# Editing an antibody Fv against a YdhG-like protein

The target is a YdhG-like domain-containing protein from Rhodopirellula, possibly a single domain of it.

Target sequence: MQNDEKSADSLSDTSVAVHGLIHNVLSRCRSEIEEAGKANASIEWHRRLTGLGIGLTLWSMRSNSTKHRFGIVFKPNGNQMAVEMFKGGRVQPFDVFHLDDLNEEVIRSLITRLLVDAPFK

Starting binder, heavy and light variable domains: VH: EVQLVQSGAEVKKPGSSVKVSCKASGGSFSFSTISWVRQAPGQGLEWMGGINIFFGTTNYAQKFQGRVTITADESTSTAYMELSSLRSEDTAVYYCARSDLRPFYFDIWGQGTLVTVSS VL: NFMLTQPHSVSESPGKTVTISCTRSSGSIRSSNVYWYQQRPGSAPTTVIYRNKKRASGVPDRFSGSIDSSSNSASLTISGLKTEDEADYYCQSYDSSTGVAVFGGGTKLTVL

Predicted structure:
């Protein structure tokens, strides 16, 4: 319990800053994607037993079918960021990097990679 | 692989305009950012502006705002930079440069286009 | 709206090590990535370091990049200098808030 409390405080401060940065960048990306008419987009929180992930989900402007939902999830864990891509129900690894390397440019480059792989126009 | 090929050298008079082309081959043009960077003789690299092809948005360095126009034609995979009201100080090599999956850096550079502005 | 400041020139003997600095004037050096380009006379620039410290394909491992938050700077380090390393070197970053790419002033490396 002592270790959990100290870890929770430390992780809480770091986690708030990390999730805040990701959320702010994803919010700008969502707006840019929708204003350009490229896709519908939403920001989704992904609760885990070990922590909280945040992601961007995209789907075609022409369809509401869940078969065509496509996205990325950022999952901070310790000193690393695990990034996953999903297509429909299938999840796969997308990137892993040290949290010290996290910035807006890295997040935006991953969104660009996601958009290149998008299954719709 | 991906290449950027620019139009040939130009000699211009002060007060005129120049339009330099940059044709991309061997890659996805639609998911690119194309920037224009110039270099006066004996000087450093100077970013002029760029176009994000995917979003269709442009941005220009303050110094060139109002004089530079950057456009792209996806059907020919070609970007263009037009600089107006030319002065002798605009004599430089003009490069185009592309980001590939990394819109914040320039991995592929064109060969450069010398523009000479003289009376 | 920041500047990147590099020394105008550096020189060193073959086999030695040189470090080229790149100091950011405002905002954190870590808010965006730093890139390093090599330019030989008459040629277009080529990337040597991307994302602060990663070597571009084909770049020898004697080239390295680093970031120092306390001095708000990036560094390109070239060990085991060879005469072929003689070139101009530019650092570059991107200001995502304004969409402006910022180049350092460039550093002429002379290998004596």
């Amino acid at each position: 319990m002592q270790n959990d409390e100290k870890s929770a405080d430390s992780l809480s401060d770091t986690s708030v800053a990390v999730h805040g940065l990701i959320h702010n960048v994803l919010s700008r990306c969502r707006s840019e994607i929708e204003e350009a008419g490229k896709a519908n987009a939403s920001i989704e929180w992904h609760r885990r037993l070990t922590g909280l992930g945040i992601g961007l989900t995209l789907w075609s402007m022409r369809s509401n079918s869940t078969k065509h939902r496509f996205g990325i999830v950022f999952k901070p864990n310790g000193n690393q960021m695990a990034v996953e891509m999903f297509k429909g129900g299938r999840v796969q690894p997308f990137d892993v990097f040290h949290l010290d390397d996290l910035n807006e440019e890295v997040i935006r480059s991953l969104i660009t990679r996601l958009l290149v792989d998008a299954p719709f126009k | 692989e991906v290449q950027l090929v620019q139009s040939g050298a130009e000699v211009k008079k002060p007060g005129s305009s120049v339009k330099v082309s940059c044709k991309a081959s061997g890659g996805s043009f639609s998911f690119s950012t194309i920037s224009w960077v110039r270099q006066a003789p004996g000087q450093g690299l100077e970013w002029m502006g760029g176009i994000n092809i995917f979003f269709g948005t442009t941005n220009y360095a303050q110094k060139f705002q109002g004089r530079v126009t950057i456009t792209a034609d996806e059907s020919t995979s070609t970007a263009y930079m037009e600089l107006s009201s030319l002065r002798s100080e605009d004599t430089a090599v003009y490069y185009c440069a592309r980001s590939d999956l990394r819109p914040f850096y320039f991995d592929i550079w064109g060969q450069g286009t010398l523009v000479t502005v003289s009376s | 709206n920041f500047m990147l400041t590099q020394p105008h020139s550096v020189s060193e003997s073959p086999g030695k090590t040189v470090t080229i600095s790149c100091t950011r004037s405002s905002g954190s050096i870590r808010s965006s990535n730093v890139y390093w380009y090599q330019q030989r006379p008459g040629s277009a620039p080529t990337t040597v370091i991307y994302r602060n410290k990663k070597r571009a394909s084909g770049v020898p491992d004697r080239f390295s990049g680093s970031i120092d938050s306390s001095s708000n700077s990036a560094s390109l380090t070239i060990s085991g200098l060879k005469t072929e390393d003689e070139a101009d070197y530019y650092c570059q970053s991107y200001d995502s808030s304004t969409g402006v790419a910022v180049f350092g002033g460039g550093t002429k490396l002379t290998v004596l």

The site is mostly helical. The light chain faces a polar, acidic stretch from target Asp100 to Glu105, while the heavy chain covers a hydrophobic patch around target Leu115 and Val116. Numbering runs sequentially along each chain rather than following an antibody scheme.

All structures and binding effects here are computed, not measured. Each candidate is made from, and compared with, the parent sequence, meaning the best design so far.

## Light Asn33Gln

Problem: Light Asn33, in CDR-L1, hydrogen-bonds to target Asn103 and lies against Glu105, with a backbone hydrogen bond there too. How would Asn33Gln change the interaction?

Solution: It is predicted to weaken it greatly. No reliable bound arrangement emerges. Glutamine keeps the amide but adds a methylene, so this spot probably has little room for extra length.

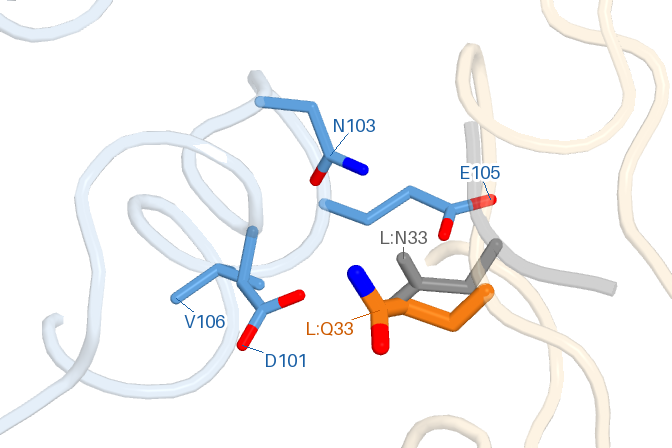
Light Asn33Gln, with the old side chain gray, the new one orange, and target Asp101, Asn103, Glu105 and Val106 blue. Only one of the repeated predictions is pictured each time, with dashes for its possible hydrogen bonds; the text goes by what most predictions agree on, which may be fewer bonds.

## Heavy Phe31Arg

Problem: Heavy Phe31, in CDR-H1, rests on target Val116. Is Phe31Arg tolerated without loss of affinity?

Solution: Yes, predicted affinity even improves, and this candidate becomes the parent sequence. Arginine still rests on target Val116, while heavy Phe104 loses contact with target Glu105. These contacts do not explain the gain.

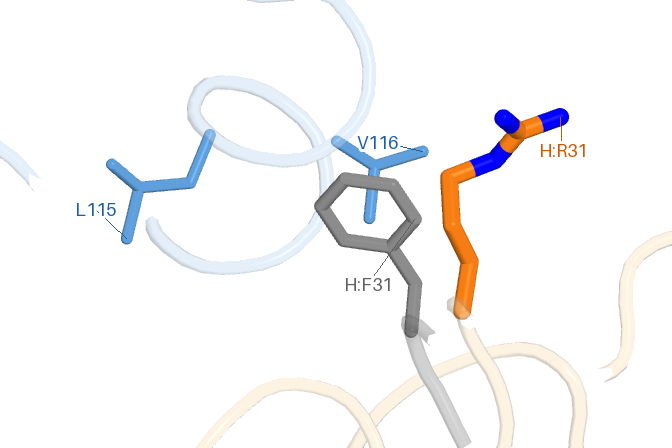
Heavy Phe31Arg beside target Leu115 and Val116.

## Light Arg30Ser/Ser32Val

Problem: In CDR-L1, light Arg30 forms a salt bridge with target Asp101 and a backbone hydrogen bond with Asn103. Light Ser32 grazes target Asn103 and Glu105. What does Arg30Ser/Ser32Val do to binding?

Solution: It severely impairs predicted binding, and the binder cannot be placed with confidence. Losing a positive charge beside an acidic surface is a plausible cause, though the valine may contribute.

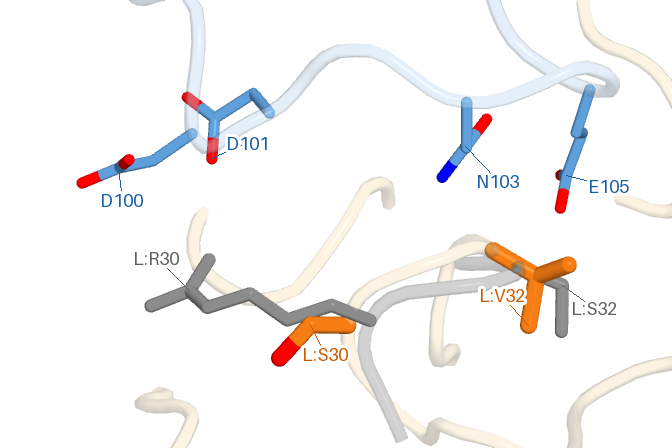
Light Arg30Ser/Ser32Val, laid onto the earlier pose, near target Asp100, Asp101, Asn103 and Glu105.

## Light Arg30Lys

Problem: Light Arg30 pairs with target Asp101. Does Arg30Lys, which keeps the charge, impair binding?

Solution: Yes, modelled binding is impaired. Lysine only brushes target Asp100 and Asn103, and the salt bridge is gone. Arginine's reach and multiple hydrogen-bond donors seem to matter beyond its charge.

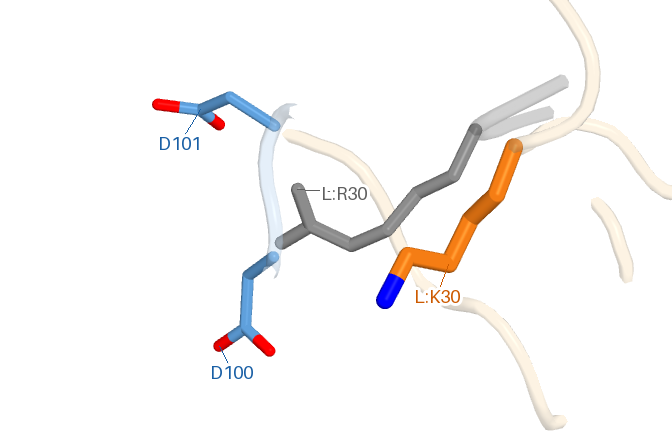
Light Arg30Lys beside target Asp100 and Asp101.

## Heavy Phe54Tyr

Problem: Heavy Phe54, in CDR-H2, sits against target Lys38 and Leu115, with a backbone hydrogen bond to Lys38. Does Phe54Tyr make this a weaker binder?

Solution: Yes, a weaker binder is predicted. Tyrosine keeps those contacts, and heavy Leu101 and Phe104 even gain packing, so the contacts leave the loss unexplained. The hydroxyl may be costly to bury.

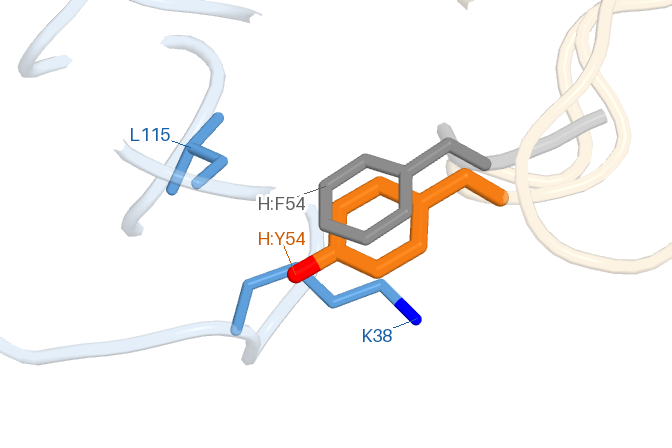
Heavy Phe54Tyr beside target Lys38 and Leu115.

## Heavy Arg102Ser/light Tyr35Asn

Problem: Heavy Arg102, in CDR-H3, grazes target Ser109. Light Tyr35, in CDR-L1, leans on and hydrogen-bonds to target Glu105. With heavy Arg102Ser/light Tyr35Asn, would binding get stronger?

Solution: No, it is expected to weaken instead. The serine meets target Thr112 and heavy Phe104 gains packing, but the asparagine makes no lasting contact and heavy Phe55 leaves target Leu115. Asparagine is probably too short to reach target Glu105, although neither edit is tested alone.

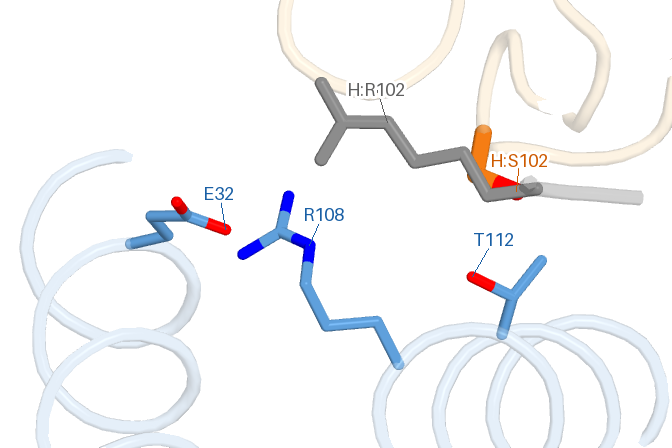
Heavy Arg102Ser with target Glu32, Arg108 and Thr112.

## Heavy Phe104Tyr

Problem: Heavy Phe104, in CDR-H3, has no consistent target contact in the parent sequence. How would Phe104Tyr change the interaction?

Solution: It likely would not change it: predicted binding is about the same, and the edit is not kept. Tyrosine settles against target Ser109 while heavy Phe55 loses target Leu115, perhaps an even trade.

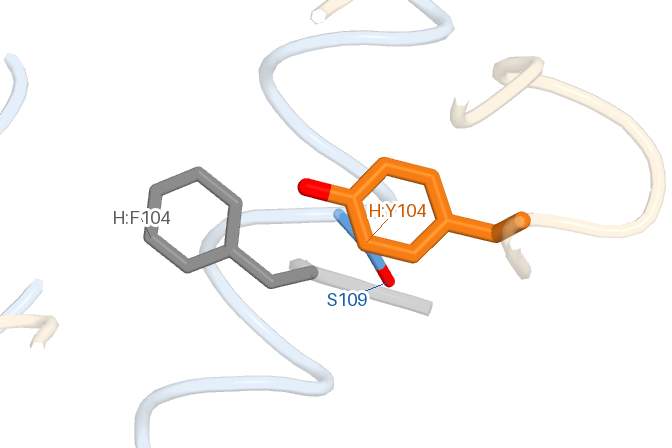
Heavy Phe104Tyr beside target Ser109, with the old binder laid onto the new pose.

## Heavy Phe54Glu/light Ser96Asp

Problem: Heavy Phe54 lies against target Lys38 and Leu115, and light Ser96, in CDR-L3, against target Glu104. Is heavy Phe54Glu/light Ser96Asp tolerated without loss of affinity?

Solution: No, much of the predicted affinity is lost, and no dependable pose is found. One edit puts a carboxylate on a hydrophobic patch, and the other puts one beside a like charge. Either could be responsible.

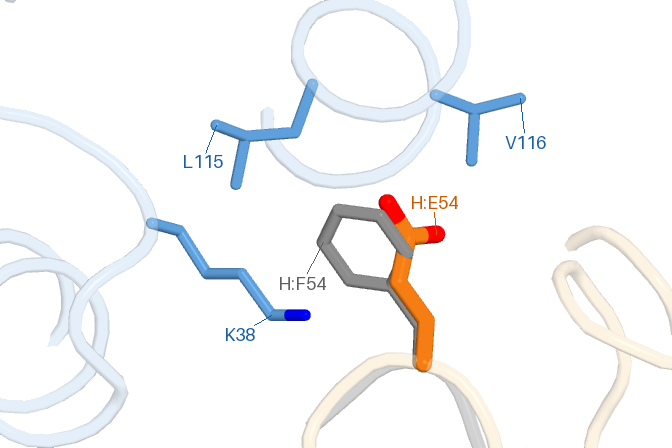
Heavy Phe54Glu, laid onto the earlier pose, near target Lys38, Leu115 and Val116.

## Light Asn33Lys

Problem: Light Asn33 hydrogen-bonds to both target Asn103 and Glu105 in the parent sequence. What does Asn33Lys do to binding?

Solution: It sharply impairs computed binding, leaving the pose uncertain. A positive charge might seem suited to target Glu105, but lysine, like glutamine, is longer than asparagine. A close hydrogen-bonding fit appears to count for more.

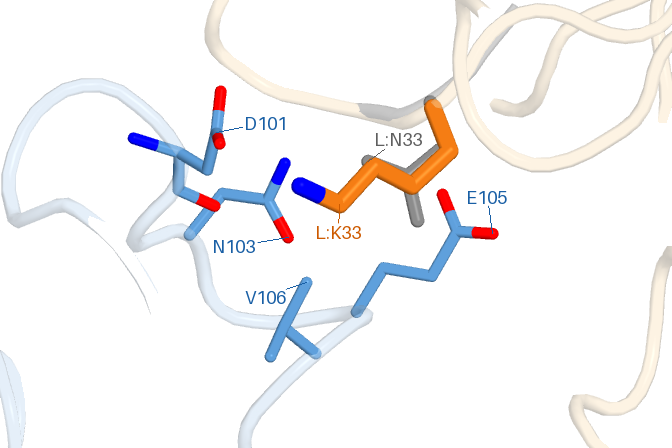
Light Asn33Lys, laid onto the earlier pose, near target Asp101, Asn103, Glu105 and Val106.

## Heavy Pro103Arg

Problem: Heavy Pro103, in CDR-H3, makes no lasting contact with the target. Does Pro103Arg impair binding?

Solution: No, it improves predicted binding and joins the parent sequence. Arginine makes no lasting contact either, but its neighbours gain packing: heavy Leu101 on target Val116, heavy Arg102 on target Asp117, and heavy Phe104 on target Leu110. Removing proline's backbone constraint may let the loop settle better.

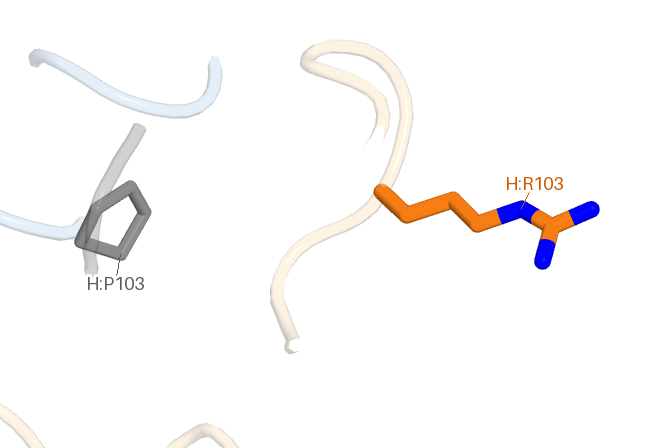
Heavy Pro103Arg, with the old binder laid onto the new pose and no target residue close enough to draw.

## Light Ser32Tyr

Problem: Light Ser32 only skims target Asn103 and Glu105. Does Ser32Tyr make this a weaker binder?

Solution: Yes, it is predicted to be weaker. Tyrosine skims the same residues. Packing on target Glu105 increases elsewhere, but light Arg30 loses its salt bridge, and CDR-H3 loses packing on target Leu110 and Asp117. The bulky ring may disturb how the loops sit.

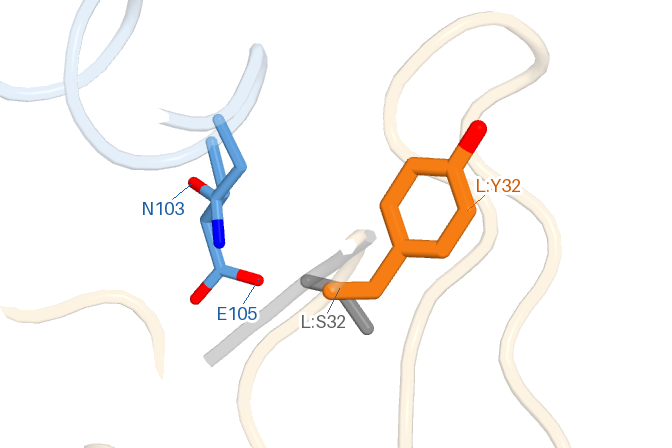
Light Ser32Tyr beside target Asn103 and Glu105.

## Heavy Arg31Trp/light Arg30Ser

Problem: Heavy Arg31 rests on target Val116, near the like charge of target Lys121. Light Arg30 engages target Asp100, Asp101 and Asn103. With heavy Arg31Trp/light Arg30Ser, would binding get stronger?

Solution: No, it is predicted to weaken greatly. Tryptophan covers target Leu115 and Val116, but the serine holds no contact, the binder shifts, and heavy Phe54 and Leu101 leave target Val116. Given the lysine result, losing light Arg30 probably contributes, though tryptophan's bulk may too.

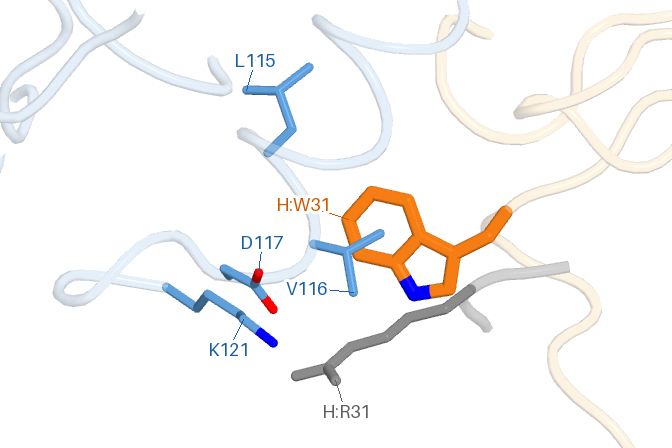
Heavy Arg31Trp with target Leu115, Val116, Asp117 and Lys121.

## Heavy Arg31Leu

Problem: Heavy Arg31 touches target Val116 and lies close to Lys121. How would Arg31Leu change the interaction?

Solution: Its modelled strength stays about the same, so the parent sequence stands. Leucine keeps the contact with target Val116 and removes the like-charge pairing, suggesting that this position does not need a positive charge.

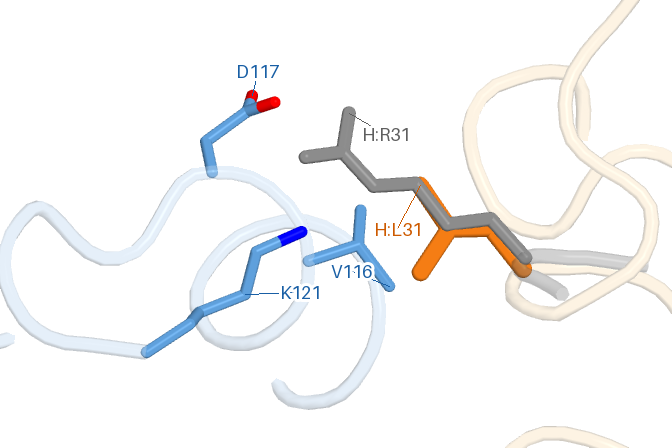
Heavy Arg31Leu with target Val116, Asp117 and Lys121.

## Heavy Arg102Tyr

Problem: Heavy Arg102 now lies against target Val116 and Asp117, forming a salt bridge with the latter. Is Arg102Tyr tolerated without loss of affinity?

Solution: No, predicted affinity falls. In a shifted pose, tyrosine hydrogen-bonds to target Glu32 and contacts target Arg108, Ile111 and Thr112. These gains apparently do not repay the lost salt bridge and lost packing, including that of heavy Leu101 on target Val116.

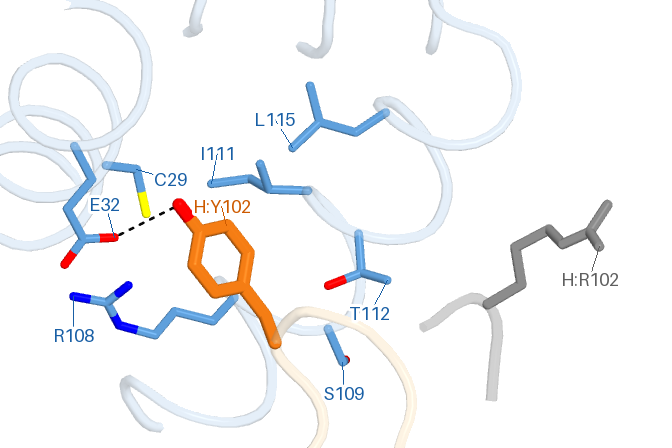
Heavy Arg102Tyr near target Glu32, Arg108, Ile111 and Thr112, with the old binder laid onto the new pose.

## Heavy Arg31Asp/Phe104Tyr

Problem: Heavy Arg31 sits on target Val116 near Lys121, and heavy Phe104 now contacts target Ser109, Leu110 and Arg113. What does Arg31Asp/Phe104Tyr do to binding?

Solution: It enhances predicted binding, and both edits enter the parent sequence. Aspartate stays on target Val116 and forms a salt bridge with Lys121. Tyrosine rests on target Ser109 and hydrogen-bonds to Arg113. Turning repulsion into attraction plausibly helps, but the credit cannot be divided, because heavy Phe104Tyr is tested alone only in an earlier parent sequence.

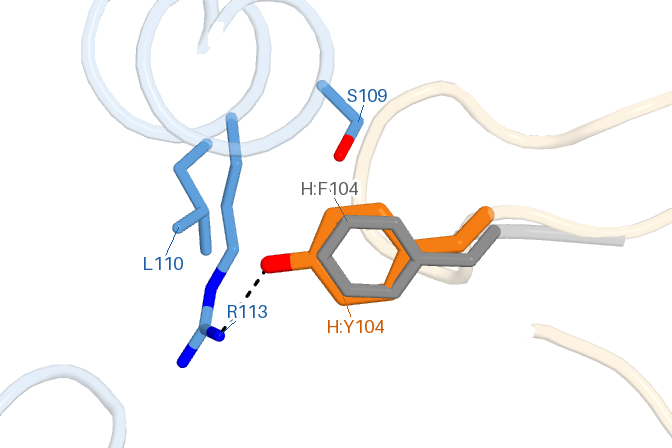
Heavy Phe104Tyr with target Ser109, Leu110 and Arg113.

## Heavy Asp31Val/Phe54Gln

Problem: Heavy Asp31 touches target Val116 and pairs with Lys121, while heavy Phe54 covers target Lys38, Leu115 and Val116. Does Asp31Val/Phe54Gln impair binding?

Solution: Yes, predicted binding is badly impaired. Valine keeps target Val116 but cannot form the salt bridge, and glutamine merely brushes the patch. Heavy Phe55, Leu101 and Tyr104 also lose contacts. Removing both the charge pair and the ring probably loosens the heavy chain's hold.

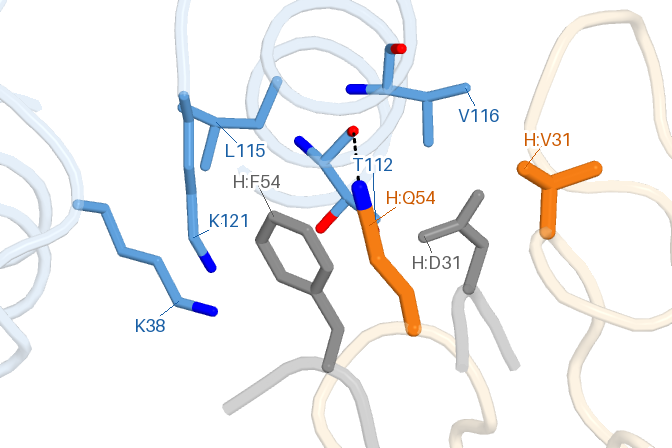
Heavy Asp31Val/Phe54Gln with target Lys38, Thr112, Leu115, Val116 and Lys121.

## The final design and what this target wants

The best design carries heavy Phe31Asp/Pro103Arg/Phe104Tyr with an unchanged light chain. It is predicted to bind far better than the start, with a confidently modelled interface.

Final sequence: VH: EVQLVQSGAEVKKPGSSVKVSCKASGGSFSDSTISWVRQAPGQGLEWMGGINIFFGTTNYAQKFQGRVTITADESTSTAYMELSSLRSEDTAVYYCARSDLRRYYFDIWGQGTLVTVSS VL: NFMLTQPHSVSESPGKTVTISCTRSSGSIRSSNVYWYQQRPGSAPTTVIYRNKKRASGVPDRFSGSIDSSSNSASLTISGLKTEDEADYYCQSYDSSTGVAVFGGGTKLTVL

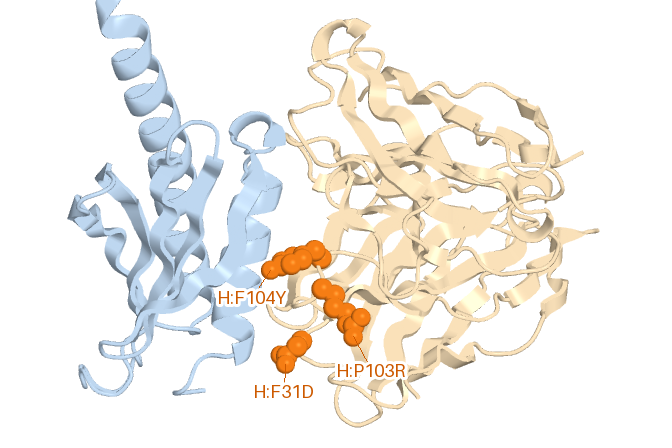
The final complex, with the target pale blue, the binder pale orange, and side chains that differ from the start as orange spheres.

Against the target's acidic stretch, the predictions favor arginine at light 30 and the compact asparagine at light 33, probably supported by light Tyr35. Light Arg51 and Lys53 add modelled salt bridges to target Asp95 and Asp101, though no candidate tests them.

On the hydrophobic patch they favor phenylalanine at heavy 54, with complementary polar groups around it: heavy Asp31 for target Lys121, heavy Arg102 for target Asp117, and heavy Tyr104 for target Arg113. The gain from heavy Asp31 and Tyr104 is seen only as a pair. Arginine is preferred to proline at heavy 103, apparently through the loop's shape.

The predictions discourage longer side chains at light 33, bulk at light 32, even lysine in place of light Arg30, and polar replacements for heavy Phe54. New contacts tend not to pay when they cost an established salt bridge.